User: What surface does this nanobody cover on the minor capsid protein from Heyndrickxia?

Target: MMPHTVQLQSYSGSSRYGESYADPVTITHVRVVPKSQLKTQLTFGFNAETIDFASMLFIDVSTSKQITDGAEQDLKIVPKEKDKVIFKGKEYVIQSADELLAGDKVHHYECGLNGV

Starting nanobody: QVQLQESGGGLVQAGGSLRLSCAASGTIFYISVMGWYRQAPGKERELVAGITNRGTTNYADSVKSRFTISRDNAKNTVYLQMNSLKPEDTAVYYCAAAEFLFGEPDYWGQGTQVTVSS

This is the structural model for those sequences.
Amino acid sequence: MMPHTVQLQSYSGSSRYGESYADPVTITHVRVVPKSQLKTQLTFGFNAETIDFASMLFIDVSTSKQITDGAEQDLKIVPKEKDKVIFKGKEYVIQSADELLAGDKVHHYECGLNGV
Amino acid sequence: QVQLQESGGGLVQAGGSLRLSCAASGTIFYISVMGWYRQAPGKERELVAGITNRGTTNYADSVKSRFTISRDNAKNTVYLQMNSLKPEDTAVYYCAAAEFLFGEPDYWGQGTQVTVSS
């Protein structure tokens, strides 16, 4: 079940003036597992001590949508390391973004998040 | 769908070793994690070990340092090396797999019996 909505800001570069991010993209129908729920929501007993991340974000290419001009559209954005994620007003950084494949195509992404 | 086939179970004396294998097959599968659960008579099924597609592992406390899980992605096969076996390890061992790291395992094998005699 993919009940959550996040904003994703793609990392665009670093300079002596700081980090740059693209404008936020709203992505609907994703799953966020916050640190406090890792033990109860992850399978095979994985938790924060066995996973190198504080929280996790799951994005399903066929189910998750991005918002363009107020309407849901097919997902085109690709989550990557260093991207910023905003969920319930809290900021996170993607520490890893794993692609899980169905044949040649990405089926879903599993992203490890750390707080900012 | 994904089908899981276990092999390698049997009878062994305490202190011995066994290696379980679980081969996954199917037309399309995007398995995030595979691993093993076990169930002894009269007890609830319990985690033994899991391994993610990245190679991160997790073990039940009762088997740490004695059991090692590994994965061969080219063969879609997961192995459980069980060393220093004890009678308490006697159980039916089930291979399990999940498409997402959240939730519960989606696929289960039929199980293989491991019996450790004293």

Reply: It covers a sheet bearing target Met56, Phe58, Leu100 and His108, and a neighbouring loop bearing target Phe44 and Phe46. Numbering runs sequentially along each chain, with no antibody scheme, and all mutations are in the binder. Structures and outcomes alike are computed rather than measured, with binding changes reflecting how a model rates each predicted interface.

User: What does Phe100→Asn + Phe102→Val do?

Reply: It is predicted to be very damaging. These CDR3 rings both touch target Met2, with the first also against target His108 and the second against target Arg31 and Phe58. The variant has no reliable placement, perhaps because smaller side chains cannot cover that patch.

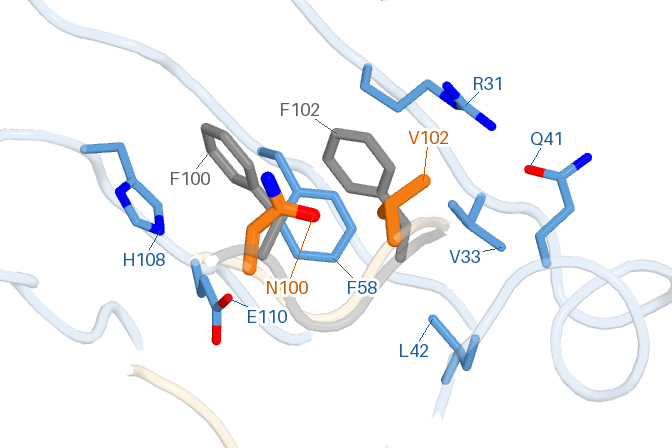
Phe100→Asn + Phe102→Val overlaid on the earlier pose, with old side chains gray, new ones orange, and target residues, including Arg31, Phe58 and His108, blue. Dashes in these pictures mark polar contacts in a single prediction; some don't hold up in repeat predictions, and the text doesn't count them.

User: And Asn53→Tyr + Glu104→Gly?

Reply: That ranks far lower than the start. Binder Asn53 in CDR2 rests on target Leu100, while binder Glu104 in CDR3 grazes target Thr43. The new contacts are uncertain; tyrosine might crowd the sheet, or glycine might loosen CDR3.

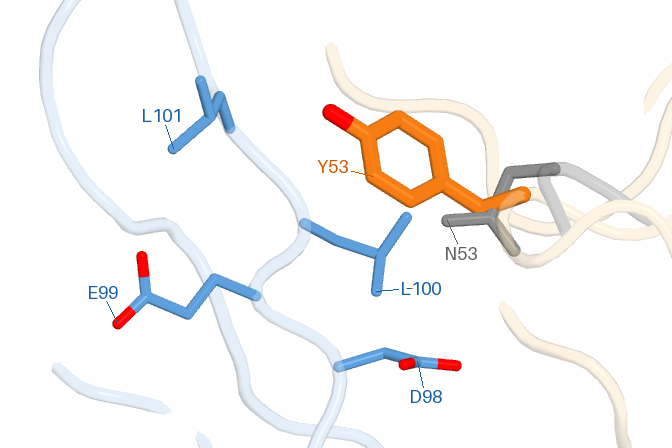
Asn53→Tyr beside target Asp98 and Leu100.

User: How about Ala98→Ile + Glu104→Gln?

Reply: It also ranks far lower. Both original CDR3 residues skim target Thr43, and the alanine also brushes target Phe44. No dependable complex emerges, and such light contacts do not explain why.

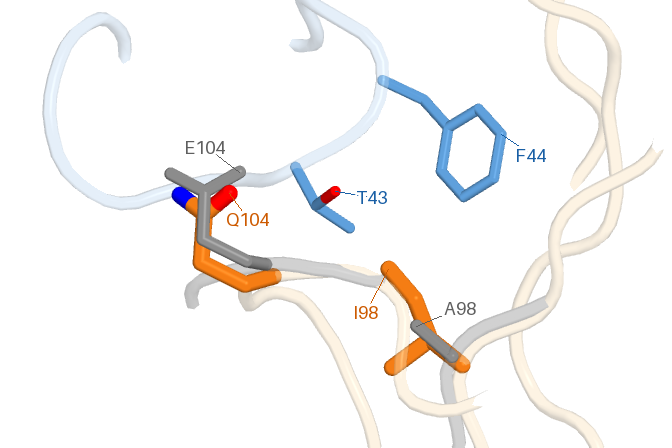
Ala98→Ile + Glu104→Gln on the earlier pose, near target Thr43 and Phe44.

User: What about Glu99→Asp + Glu104→Asn?

Reply: This pair is predicted to be strongly advantageous and becomes the running best. Binder Asp99 keeps the backbone hydrogen bond to target His108, and binder Asn104 still only grazes target Thr43. Elsewhere, binder Ser32 gains contact with target Leu100. Shorter side chains or less negative charge may help CDR3 settle, but neither mutation can be credited alone.

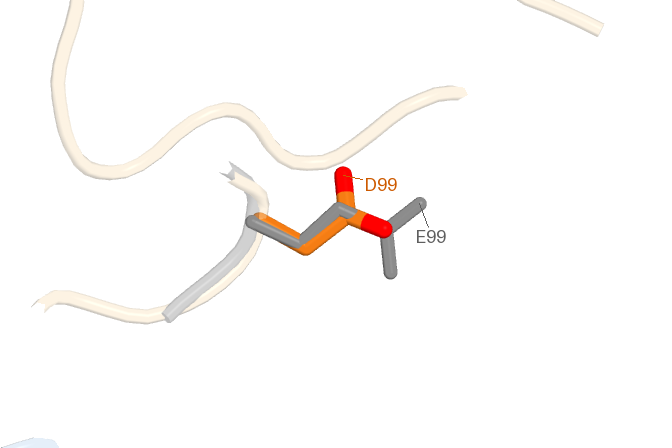
Glu99→Asp, with no target residue near enough to draw.

User: From there, what does Phe29→Arg + Phe100→Val do?

Reply: It ranks far lower than the running best. Binder Phe29 in CDR1 only brushes target Leu101 and Ala102, whereas binder Phe100 lies against target Met2 and His108. The variant cannot be placed reliably, possibly owing to lost ring packing or the added charge.

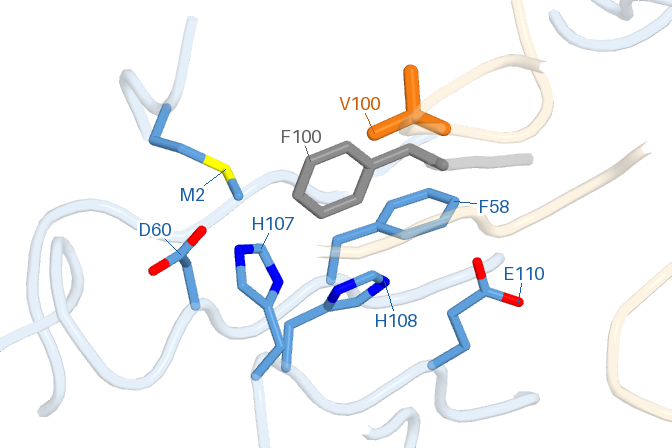
Phe100→Val near target Met2, Phe58 and His108.

User: And Ile31→Phe + Phe100→Met?

Reply: The combination is predicted to be severely damaging. Binder Ile31 in CDR1 has only slight contact with target Leu100, and the variant's contacts are unresolved. A ring may not fit there, or flexible methionine may poorly replace a flat ring against target His108.

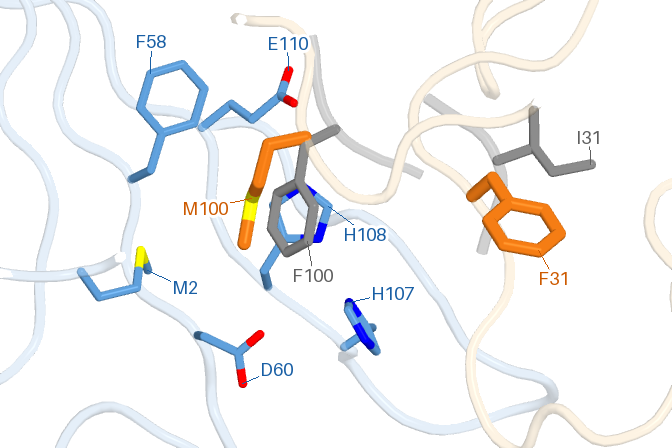
Ile31→Phe + Phe100→Met with target Met2, His107 and His108.

User: How does Arg54→Ala + Thr56→Tyr fare?

Reply: It ranks higher, and both CDR2 mutations join the running best. Alanine gives up most of arginine's contact with target Asp98, but binder Asn53 now touches and hydrogen-bonds to that aspartate. Where threonine skimmed target Phe46 and Thr50, tyrosine lies against target Ile51, Asp52 and Phe53. Its broad ring plausibly suits that loop, though the two effects are not separated.

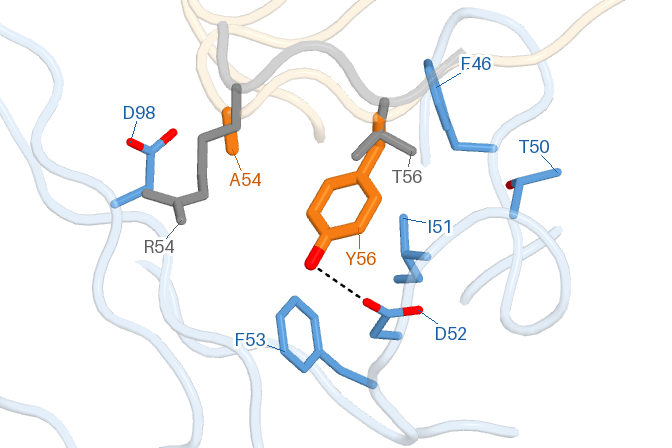
Arg54→Ala + Thr56→Tyr with target Ile51, Asp52, Phe53 and Asp98.

User: What happens with Asn58→Arg + Asp99→Ser?

Reply: The variant ranks far lower. Binder Asn58 in CDR2 hydrogen-bonds to the backbone of target Phe44 and Gly45, a short reach that arginine may overshoot. Serine could in principle keep the backbone bond to target His108, but there is no trustworthy pose to check.

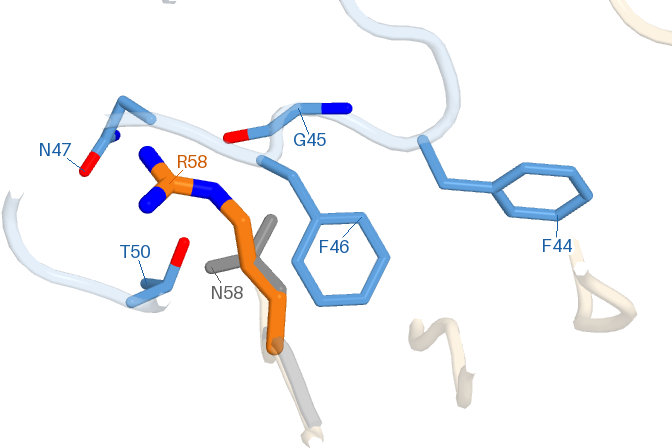
Asn58→Arg on the earlier pose, beside target Phe44, Gly45 and Phe46.

User: And Asn53→Asp + Leu101→Lys?

Reply: That is predicted to be highly damaging, and it leaves the binding geometry uncertain. Binder Leu101 in CDR3 nestles among target Leu42, Phe46, Met56 and Phe58, where burying a charged lysine would probably be costly. Aspartate at binder position 53 could also repel target Asp98.

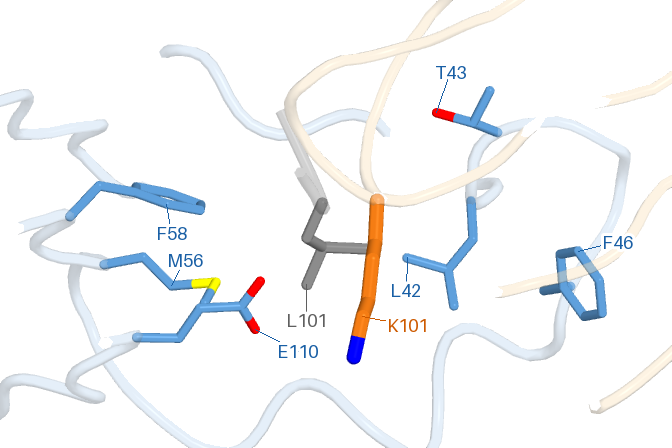
Leu101→Lys among target Leu42, Phe46, Met56 and Phe58.

User: What of Ala54→Val + Phe100→Leu?

Reply: It ranks far lower, with no convincing placement. Binder Ala54 hardly reaches target Asp98, so its contacts explain little. Leucine stays hydrophobic, but may lack the flat face that binder Phe100 offers target Met2 and His108.

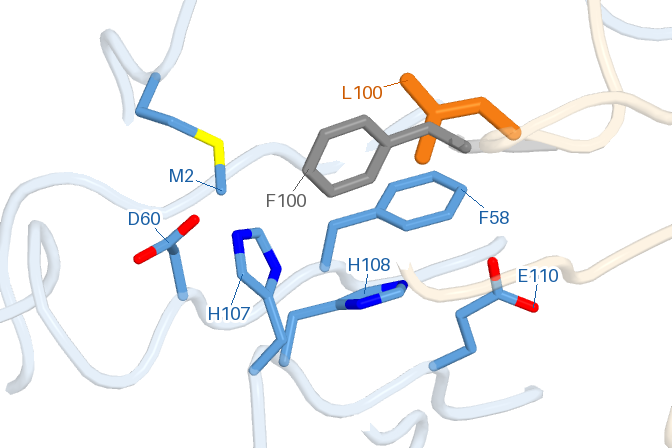
Phe100→Leu near target Met2 and His108.

User: How does Gly35→Ser + Ile51→Val compare?

Reply: These are predicted to be very damaging together. Binder position 35 in CDR1 still grazes target Phe44, while position 51 in CDR2 loses its faint touch on target Phe46. Elsewhere, binder Asn58 loses its hydrogen bond to target Phe44 and its contact with target Thr50, and binder Asp99 loses its bond to target His108. The original residues may therefore help position the loops.

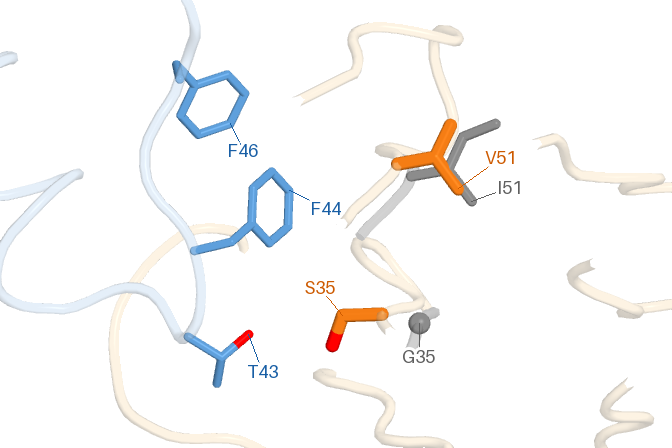
Gly35→Ser + Ile51→Val with target Thr43, Phe44 and Phe46.

User: And Ala96→Asp + Leu101→Arg?

Reply: This variant ranks far lower. Binder Ala96 in CDR3 sits against target Phe44, and binder Leu101 fills the hydrophobic pocket nearby. Both mutations bring charge to nonpolar surfaces, a likely reason that no credible complex is predicted.

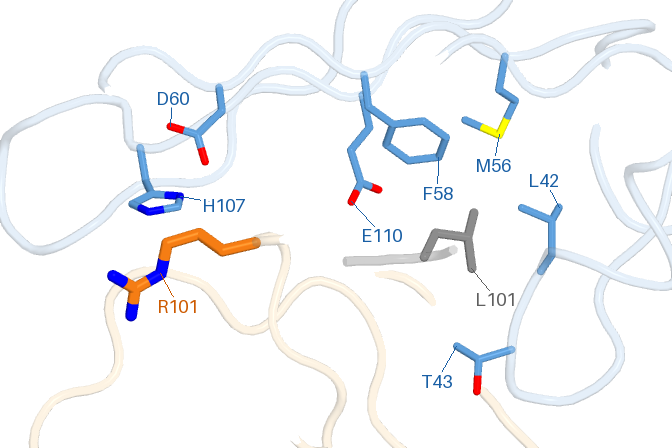
Leu101→Arg on the earlier pose, near target Leu42, Met56 and Phe58.

User: What does Tyr30→Asn + Phe100→Gln do?

Reply: It is predicted to be strongly damaging. Binder Tyr30 in CDR1 hydrogen-bonds to target His107 and, like binder Phe100, leans on target His108. The new arrangement is unclear, but small amides probably cannot reproduce ring packing around these histidines.

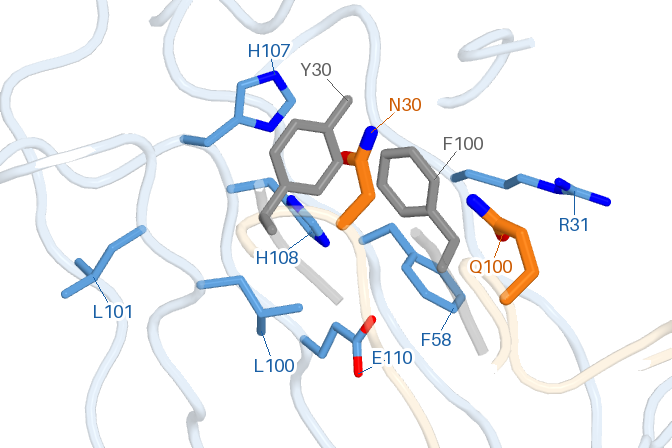
Tyr30→Asn + Phe100→Gln with target Leu100, His107 and His108.

User: And Tyr30→Asn + Tyr56→Gln?

Reply: That too ranks far lower, without a dependable pose. One ring is removed from target His107 and His108, the other from target Ile51, Asp52 and Phe53. Either loss could be responsible.

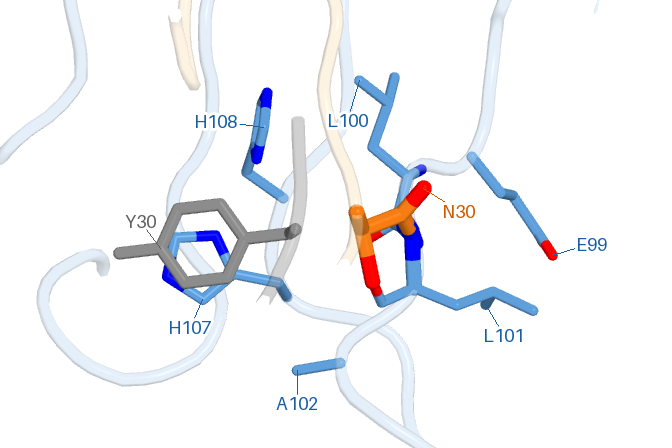
Tyr30→Asn near target Ala102, His107 and His108.

User: How about Leu101→Arg + Gly103→Leu?

Reply: The pair is predicted to be severely damaging, and the binder shifts. Binder position 101 leaves its pocket and its backbone bonds to target Thr43 and Glu110, instead touching target Met2 and bonding through its backbone to target Met1 and Arg31. Binder position 103 trades a backbone bond with target Gln41 for contact with target Gln37. CDR1 gains some contacts but loses its bond to target His107. Charge in the pocket or bulk replacing glycine may displace CDR3.

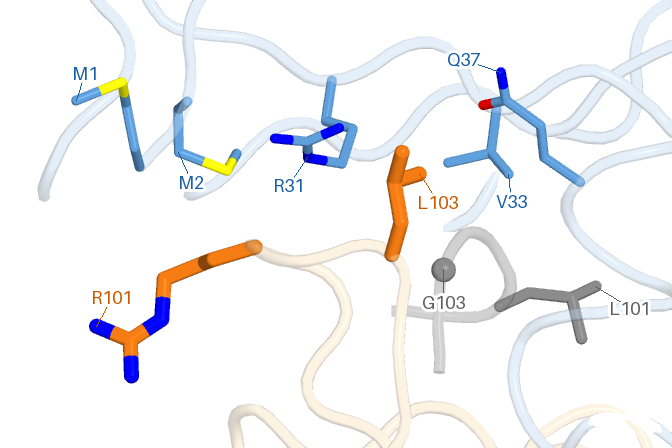
Leu101→Arg + Gly103→Leu with the old binder laid onto the new pose, near target Met1, Met2, Arg31 and Gln37.

User: What happens with Ala54→Glu + Phe100→Thr?

Reply: It ranks far lower and cannot be positioned with confidence. Glutamate may be repelled by target Asp98, which alanine only brushes, and threonine offers target Met2 and His108 much less surface than phenylalanine.

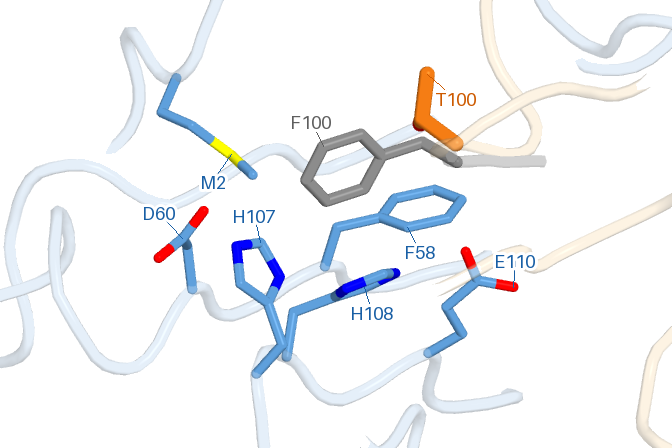
Phe100→Thr on the earlier pose, near target Met2 and His108.

User: And Phe100→Ile + Phe102→Leu?

Reply: This is predicted to be highly damaging. The original rings cover target Met2, Arg31, Phe58 and His108, while their replacements have no reliable contacts to read. Hydrophobicity alone seems insufficient, perhaps because aromatic faces suit arginine and other rings better.

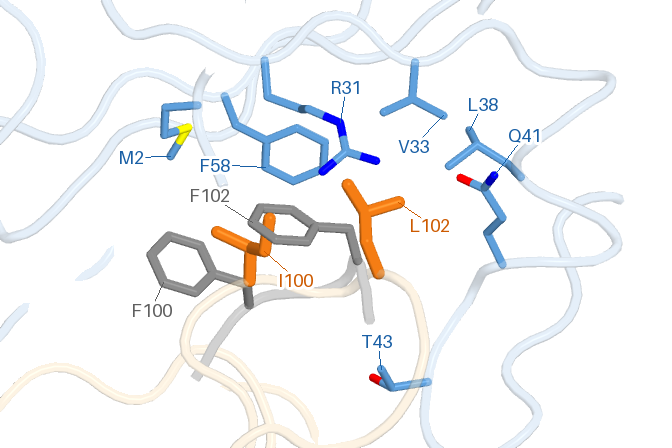
Phe100→Ile + Phe102→Leu with target Met2, Arg31 and Phe58.

User: What about Ile28→Val + Thr57→Ser?

Reply: It is predicted to be tolerated, ranking about level, and is not carried forward. In CDR1, valine touches target Ala102 as isoleucine does; in CDR2, serine skims target Phe46 and Thr50 as threonine does. The lost methyl groups apparently matter little.

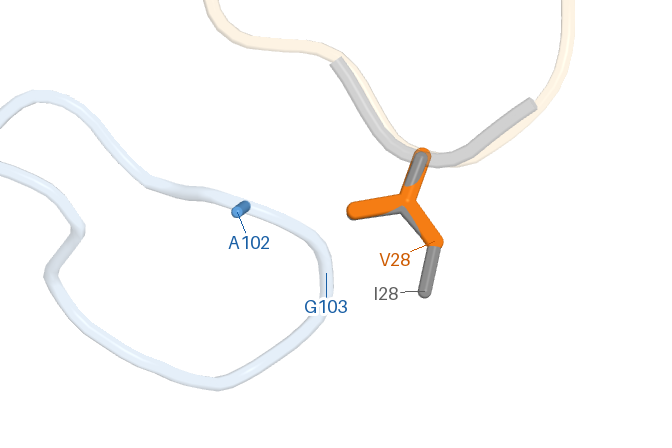
Ile28→Val beside target Ala102 and Gly103.

User: Which design ranks highest overall?

Reply: The one carrying Arg54→Ala + Thr56→Tyr + Glu99→Asp + Glu104→Asn. It ranks far higher than the start, with a confidently predicted interface.

Its sequence: QVQLQESGGGLVQAGGSLRLSCAASGTIFYISVMGWYRQAPGKERELVAGITNAGYTNYADSVKSRFTISRDNAKNTVYLQMNSLKPEDTAVYYCAAADFLFGNPDYWGQGTQVTVSS

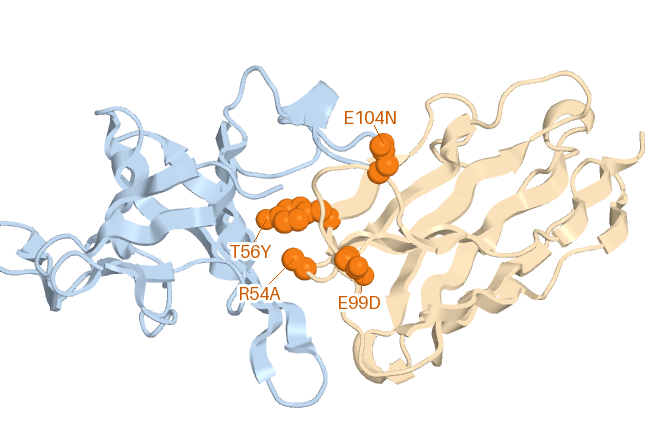
The whole final complex, with the target pale blue, the binder pale orange and side chains that differ from the start as orange spheres.

User: What does this target want from a binder?

Reply: The predictions favor a hydrophobic CDR3 tip, with binder Leu101 in the pocket of target Leu42, Phe46, Met56 and Phe58, flanked by aromatic binder Phe100 and Phe102. Binder Val33, Tyr37, Leu47, Ala96 and Pro105 give target Phe44 largely nonpolar surroundings. Around this core, they favor binder Tyr30 against the target histidines, binder Tyr56 on the target's Ile51–Phe53 stretch, and short hydrogen-bonding amides at binder positions 53 and 58. Binder Ala54 is favored together with Tyr56, and binder Asp99 together with Asn104.

They argue against charge at binder positions 96 and 101, removing the contacting rings, and enlarging binder Gly35 or Gly103. Because every variant changes two residues, each single-position preference remains an inference.